A tryptophan, followed directly by two glutamates, is the landmark of this site on ribulose phosphate epimerase from Candidatus Taylorbacteria. The design facing it is a 64-residue minibinder with two helices. All structures and outcomes here come from a computer model, so they are plausible predictions that no experiment has checked.

Target sequence: MVTIVPAIIPKSFDDLKEKVGLIYTSVDLVQVDMCDGKFVSNKSWPFVEDHGEFRDLVKEKSGLPHWEEIEYEIHLMTDTPSDEVADWVRAGAGGVIVHIETGSDALEDIIEEWGHTVQIGIAFKPQTPISKLTPFLEKVKMIQIMGNDRIGMQGQKLDSIVYEKIRELRLMAPEHTIAVDIGVNEETAPLLVKAGADKLIIGSAIMDKDMPGEAIKKFQKLTE

Starting binder sequence: MSEKRDQIRALQAQIEALREEKRELRKELKSSGGDNPEAKAELREVREELFEVQEEAREIAKEE

Here is the predicted structure of the unmutated complex.
């Protein structure tokens, strides 16, 4: 069974609330992208347009939108992911995804501190050799392949090498959850599943539609 | 054999049980159209307990 996961790059807390409000009844899981303007050139909330909302989340004075109904995965595209993991766990994230490209030492420290308590996923760009994942495969259950090296941006096309990376990863890690983010649309989704993907992280092809809930149903049908 | 490893494993089992309970409560809440104050109250209790167990496991893991 393939899981369709909407992806949101929030411009503000109100933007996050609005976008989650469009899809929370259609899915059990949402992935939210954190862009610090350093690891990637884009900046997302809470690095911009935060008016105390993130601190309220971290202090448990409020909750993520619709947290009673859905689970949150936080995709950290940041230079200092160690600083953000603690805050997001306290804010109620069920899982955190960290890039291998931030450094093996940082990833090892995060897994050692948090890997027993929350789900830690590893993301990597297509240009990054899969061999860099080997030391971590026994320590995490989920690997996210980015569809293009230009991460933190919407509307990027899927690099065709991703299909090969999925197949290679499935041989290396037959029981891991393989997720793909960037370049997922109605044409690529069935092909990604055939190659071995378990989760499809879908941004604009869901969130830019007039009816995002219907877009989700369409992807669910296409990938059955 | 580390006593620390056994403590973490026990806490992980608790975390997994709480995650399963959370999943079941969310299914119940969604099937009722979101109008289920009992399920919401139980979800808040599960959230608080999950945080406590996660913090305990984190503190033990940090003793390195």
């Amino acid at each position: 069974m393939v899981t369709i996961v909407p992806a949101i790059i929030p411009k503000s807390f109100d933007d996050l609330k609005e976008k989650v409000g469009l899809i929370y009844t259609s899915v059990d899981l949402v992935q939210v992208d954190m862009c610090d303007g350093k690891f990637v050139s884009n900046k997302s909330w809470p690095f911009v347009e935060d008016h105390g909302e993130f601190r309220d989340l971290v202090k448990e004075k409020s909750g993520l939108p619709h947290w009673e109904e859905i689970e949150y995965e936080i995709h950290l595209m940041t230079d200092t992911p160690s600083d953000e993991v603690a805050d997001w766990v306290r804010a109620g994230a069920g899982g955190v995804i960290v890039h291998i490209e931030t450094g093996s030492d940082a990833l090892e420290d995060i897994i050692e501190e948090w890997g027993h308590t929350v789900q830690i996923g590893i993301a990597f760009k297509p240009q990054t050799p899969i061999s860099k994942l080997t030391p971590f495969l026994e320590k995490v259950k989920m690997i996210q392949i980015m569809g293009n090296d230009r991460i933190g941006m919407q509307g990027q096309k899927l690099d065709s090498i991703v299909y090969e990376k999925i197949r290679e990863l499935r041989l290396m890690a037959p029981e891991h959850t393989i997720a793909v983010d960037i370049g997922v649309n109605e044409e690529t989704a069935p092909l990604l599943v055939k190659a071995g993907a378990d989760k499809l992280i879908i941004g604009s092809a869901i969130m830019d539609k007039d009816m995002p809930g219907e877009a989700i149903k369409k992807f669910q049908k296409l990938t059955e | 054999m580390s006593e620390k490893r056994d403590q973490i494993r026990a806490l992980q089992a608790q975390i997994e049980a709480l995650r399963e309970e959370k999943r079941e409560l969310r299914k119940e809440l969604k099937s009722s159209g979101g109008d289920n104050p009992e399920a919401k109250a139980e979800l808040r209790e599960v959230r608080e307990e999950l945080f406590e167990v996660q913090e305990e496991a984190r503190e033990i893991a940090k003793e390195e």

Every mutation is in the binder. Each mutant is made from, and compared with, the baseline, meaning the best design up to that point.

Q: What happens when Lys40Arg and Ala57Thr are made together in the second helix?

A: The pair is predicted to strengthen binding, and this mutant becomes the baseline. Lys40 has no steady contact, whereas Arg40 lies against the target's Glu68 and forms salt bridges with Glu68 and Glu69. Ala57 only grazes the target's Thr117, while the larger Thr57 rests on both His116 and Thr117. The binder's Gln12 loses its hydrogen bond to the His116 backbone. Either mutation could account for the gain.

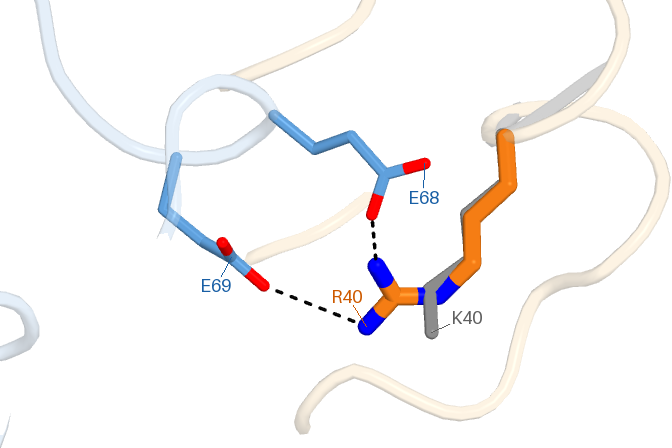
Lys40Arg beside the target's Glu68 and Glu69, with the old side chain in gray, the new one in orange and target residues in blue. In every panel, a dashed line is a polar contact in that particular model; the text goes by what most predictions agree on, which may be fewer bonds.

Q: How does a mutant with Arg40Ser and Lys62His, both in the second helix, compare?

A: Predicted affinity falls sharply, and the baseline stays. Ser40 can hydrogen-bond to the target's Glu68, but it is short and uncharged, and the salt bridges disappear. His62 touches the target's Glu113 as lysine does. The lost charge pairing is a plausible cause, though the histidine may contribute.

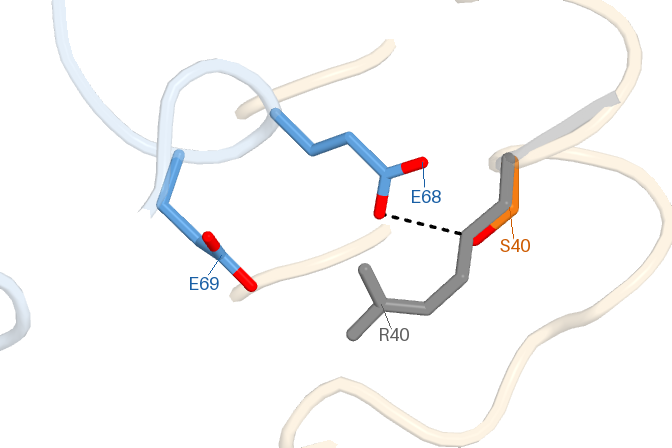
Arg40Ser with the target's Glu68 and Glu69.

Q: What about Lys30Ile in the first helix, combined with Arg40Gln?

A: This mutant scores far below the baseline and is dropped. The model cannot place it reliably, so its contacts are unknown. In the baseline, Lys30 forms a salt bridge with the target's Asp28 and hydrogen-bonds to the backbone of Val27 and Glu69. Removing its charge along with that of Arg40 probably leaves this acidic patch poorly matched.

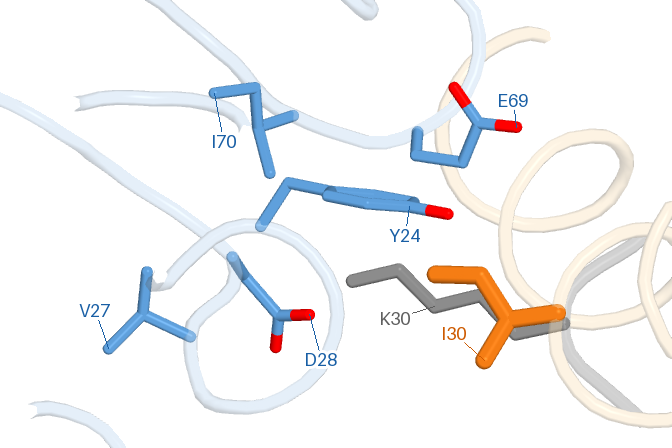
Lys30Ile, laid onto the earlier design's pose, near the target's Tyr24, Val27, Asp28, Glu69 and Ile70.

Q: What is the effect of Arg26Tyr alone, in the first helix?

A: It is predicted to weaken binding greatly and is not kept. Arg26 lies along the target from Glu68 to Glu71, hydrogen-bonds to the backbone of Trp67 and Ile70, and forms a salt bridge with Glu71. The tyrosine mutant has no dependable pose. A stiff, neutral ring presumably neither fits this space nor replaces the arginine's polar bonds.

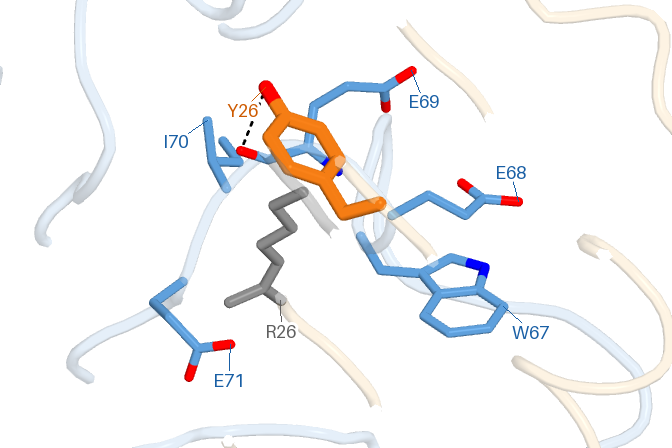
Arg26Tyr against the target's Trp67, Glu68, Glu69, Ile70 and Glu71.

Q: One helical turn along, how does Leu29Phe fare?

A: The mutant is a poorer predicted binder, so leucine stays. Both side chains rest on the target's Glu68 and Glu69. With phenylalanine, however, the binder's Lys30 loses its hydrogen bond to the Glu69 backbone, and Arg40 loses its packing on Glu68 and its salt bridge to Glu69. The bulkier ring seems to disturb its neighbours.

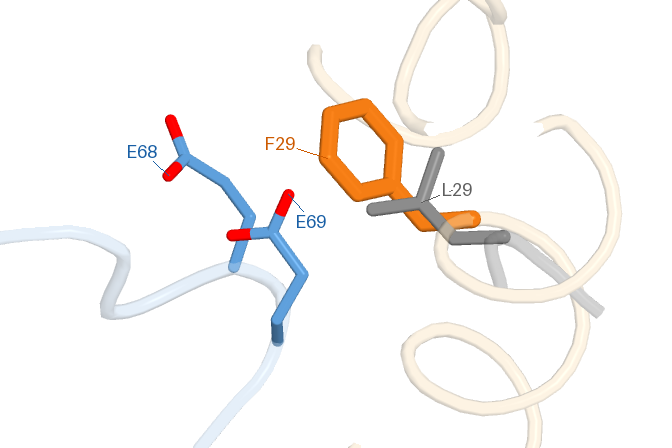
Leu29Phe next to the target's Glu68 and Glu69.

Q: What follows from Leu43Asn with Lys62Asn in the second helix?

A: Predicted affinity falls a long way, and neither is retained. Leu43 sits against the target's Trp67 and Glu68. Asn43 stays on Glu68 and hydrogen-bonds to its backbone, but leaves the tryptophan. Asn62 merely brushes Glu112 and Glu113, and the binder's Ile8 and Gln12 lose their hold on His116. A new hydrogen bond may be poor compensation for lost nonpolar contact, but the two mutations cannot be separated.

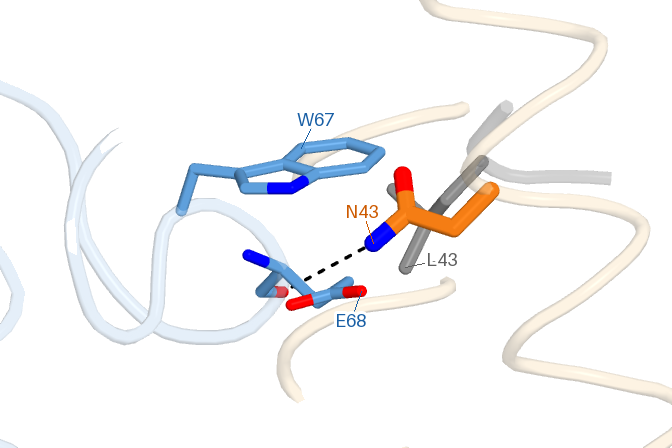
Leu43Asn with the target's Trp67 and Glu68.

Q: Where does Arg26Ala together with Arg40Tyr stand?

A: It scores below the baseline and is set aside. Ala26 touches only the target's Glu69, and Tyr40 lies on Glu68 without salt bridges. The binder's Arg44 loses contact with Trp67 and Glu68, while Lys22 now reaches Trp67 and hydrogen-bonds to its backbone. This partial substitution by Lys22 may explain why the drop is smaller than with Arg26Tyr.

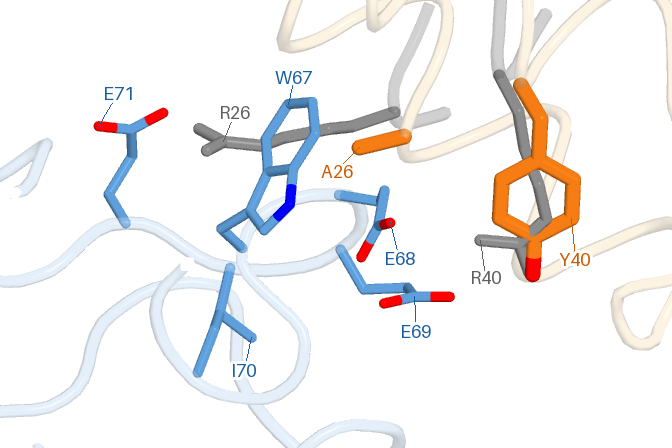
Arg26Ala and Arg40Tyr around the target's Trp67, Glu68, Glu69, Ile70 and Glu71.

Q: What does Lys62Ile do on its own, at the end of the second helix?

A: It gives a better predicted binder, which becomes the baseline. Old and new side chains both lie against the target's Glu113, so the contacts do not explain the gain. Lys62 forms no salt bridge there, and a compact nonpolar group may simply suit a packing role better.

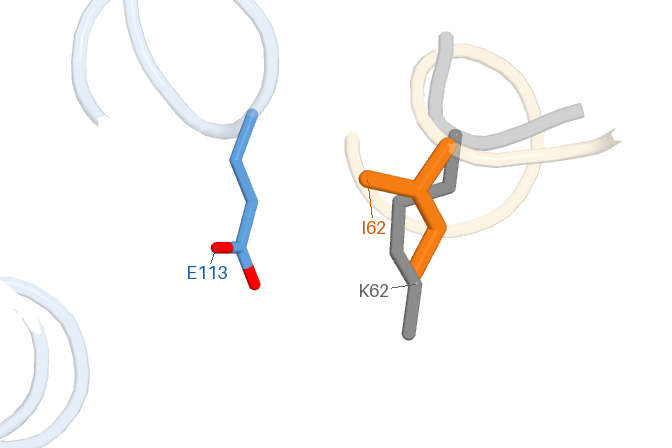
Lys62Ile beside the target's Glu113.

Q: How does Ala61Phe, at the adjacent binder position, turn out?

A: The mutation is predicted to weaken binding and is discarded. Ala61 only skims the target's Glu112, Glu113 and His116. Phe61 settles on His116, but the binder's Ile62 comes away from Glu113. The large ring may gain its contact at its neighbour's expense.

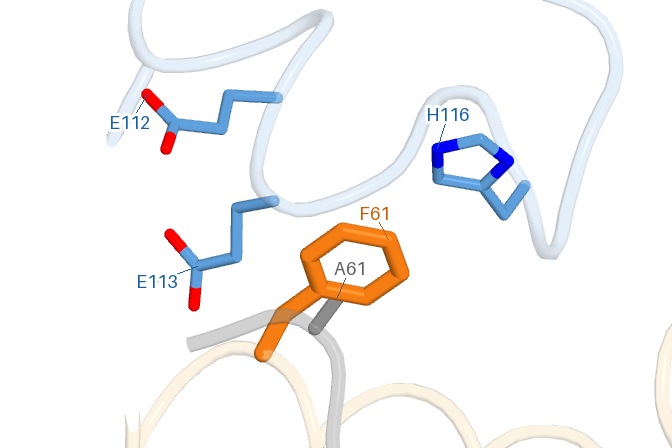
Ala61Phe near the target's Glu112, Glu113 and His116.

Q: What is the result of Phe51Gln plus Arg58Asp in the second helix?

A: The mutant scores far below the baseline, which stands. Phe51 lies on the target's Glu60 and Arg90, whereas Gln51 reaches only Glu60, and the binder's Glu55 loses its salt bridge to Arg90. Arg58, although close to the like-charged Arg90, packs against Glu113 and Trp114 and pairs with the glutamate's charge. Asp58 still touches Trp114 but puts a negative charge beside Glu113. Repulsion and lost packing could both matter.

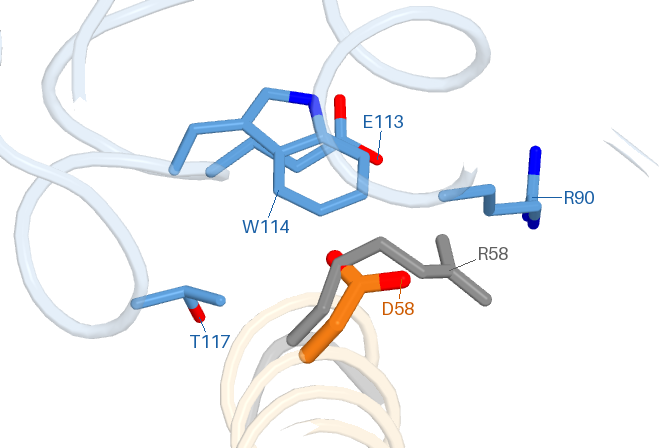
Arg58Asp among the target's Arg90, Glu113, Trp114 and Thr117.

Q: How do Arg26Lys and Arg58Met, one in each helix, perform together?

A: They are predicted to weaken binding substantially and are not carried forward. Lys26 preserves the backbone hydrogen bonds and the salt bridge to the target's Glu71, but packs only against Glu68. The binder's Leu29 and Lys30 also loosen their hold on Glu69. Met58 keeps Trp114 and loses Glu113. Arginine's broad, charged tip may be useful at both positions, though neither mutation is isolated.

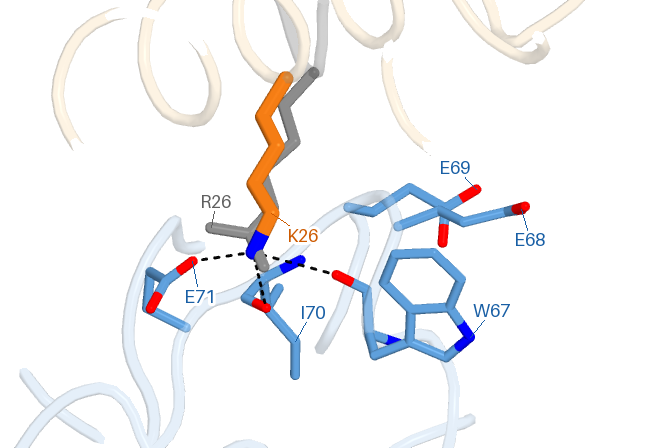
Arg26Lys with the target's Trp67, Glu68, Glu69, Ile70 and Glu71.

Q: What comes of Ile8Leu in the first helix and Glu55Asp in the second?

A: Predicted affinity rises, making this mutant the baseline. Leu8 rests on the target's His116 as isoleucine does, and the shorter Asp55 gives up the salt bridge to Arg90. Elsewhere, the binder's Glu16 gains a hydrogen bond to Gln119 and Ala61 settles against Glu113, while Gln12 loses its hydrogen bond to His116. A small shift in fit may be responsible, but neither mutation can be credited alone.

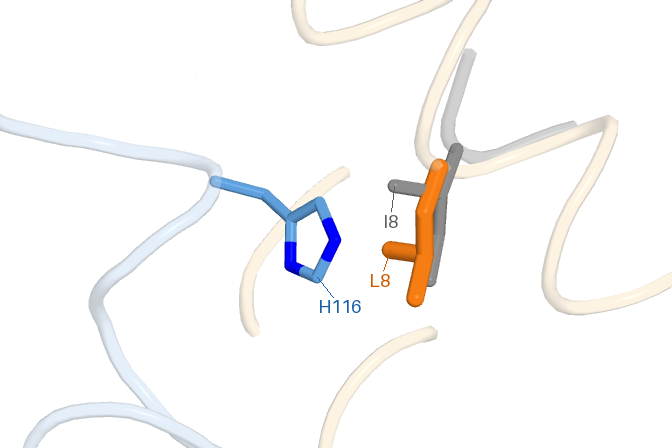
Ile8Leu against the target's His116.

Q: How does Arg19Met in the first helix, with Val53Ala in the second, compare?

A: This is a poorer predicted binder, and the baseline holds. Arg19 hydrogen-bonds to the backbone of the target's Thr117. Methionine cannot donate that bond and only grazes Gly94 and Thr117, and the binder's Glu16 loses its bond to Gln119. Position 53 has no steady target contact either way, so Arg19Met is the likelier cause, although an effect on the binder's fold remains possible.

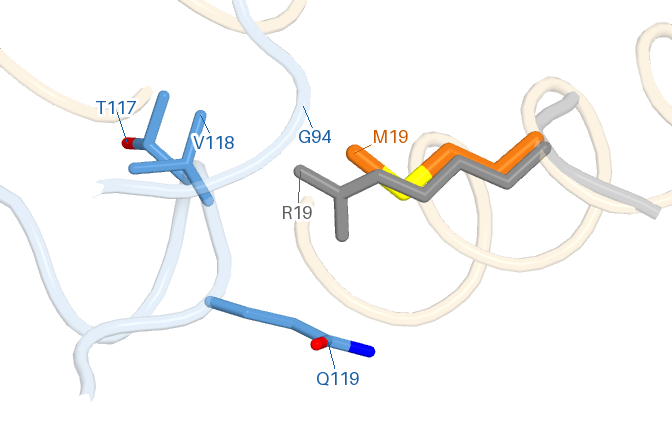
Arg19Met near the target's Gly94, Thr117, Val118 and Gln119.

Q: What do Ala39Leu and Ile60Val do in the second helix?

A: Predicted affinity is essentially unchanged, and the baseline is kept. Neither position makes lasting contact with the target before or after mutation, which fits the neutral result.

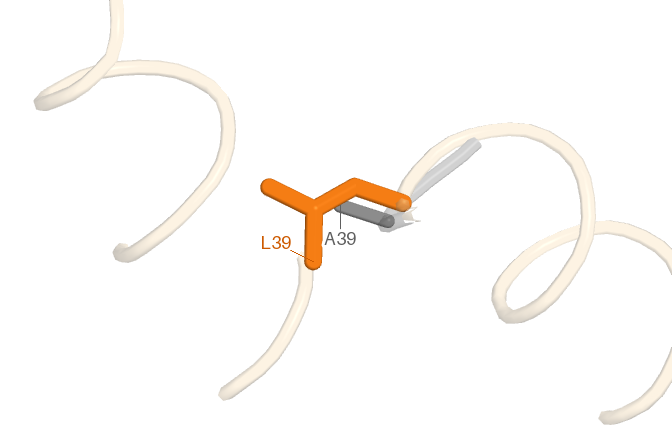
Ala39Leu, with no target residue close enough to be drawn.

Q: What happens with Leu43Glu and Phe51Ile in the second helix?

A: The mutant scores far below the baseline and is dropped. It has no reliable pose, so any explanation is tentative. Glu43 would put a negative charge where leucine meets the target's Trp67 and Glu68. Ile51 would remove the flat ring that, in this baseline, covers the target's Lys61, Arg90 and Gly92.

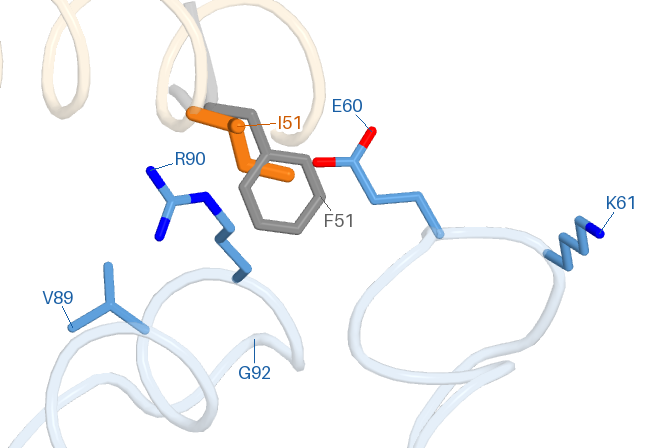
Phe51Ile near the target's Glu60, Lys61, Val89, Arg90 and Gly92.

The best design overall carries Ile8Leu, Lys40Arg, Glu55Asp, Ala57Thr and Lys62Ile. It is a much better predicted binder than the starting design, and the model is confident in its interface.

Final binder sequence: MSEKRDQLRALQAQIEALREEKRELRKELKSSGGDNPEARAELREVREELFEVQDETREIAIEE

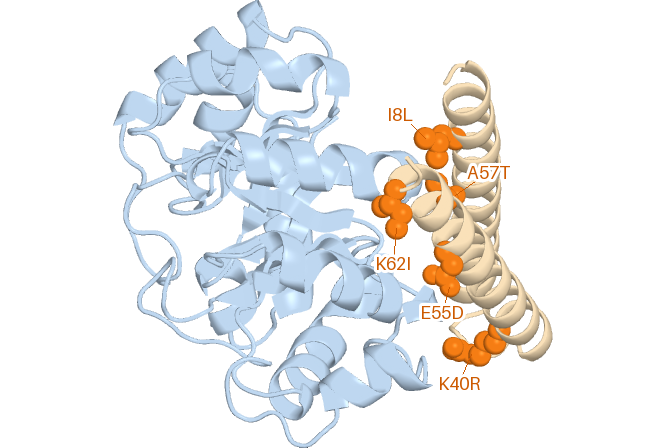
The whole final complex, with the target in pale blue, the binder in pale orange and the side chains that differ from the start as orange spheres.

For this target, the predictions favor long, positive side chains facing the acidic patch of Asp28, Glu68, Glu69 and Glu71. The clearest case is the binder's Arg26, supported by Lys30 and Arg40. Around them, the model prefers leucine at binder positions 29 and 43, the latter against the target's Trp67, and phenylalanine at 51. Toward the target's Glu113 to Thr117, it favors Arg58, a hydrogen-bond donor such as Arg19, and modest packing side chains such as Leu8, Thr57 and Ile62. Much of this rests on paired mutations, so individual contributions are uncertain.

The predictions argue against aromatic rings at binder positions 26, 29 and 61, against acidic residues at 43 and 58, and against stripping positive charge from the face that meets the acidic patch.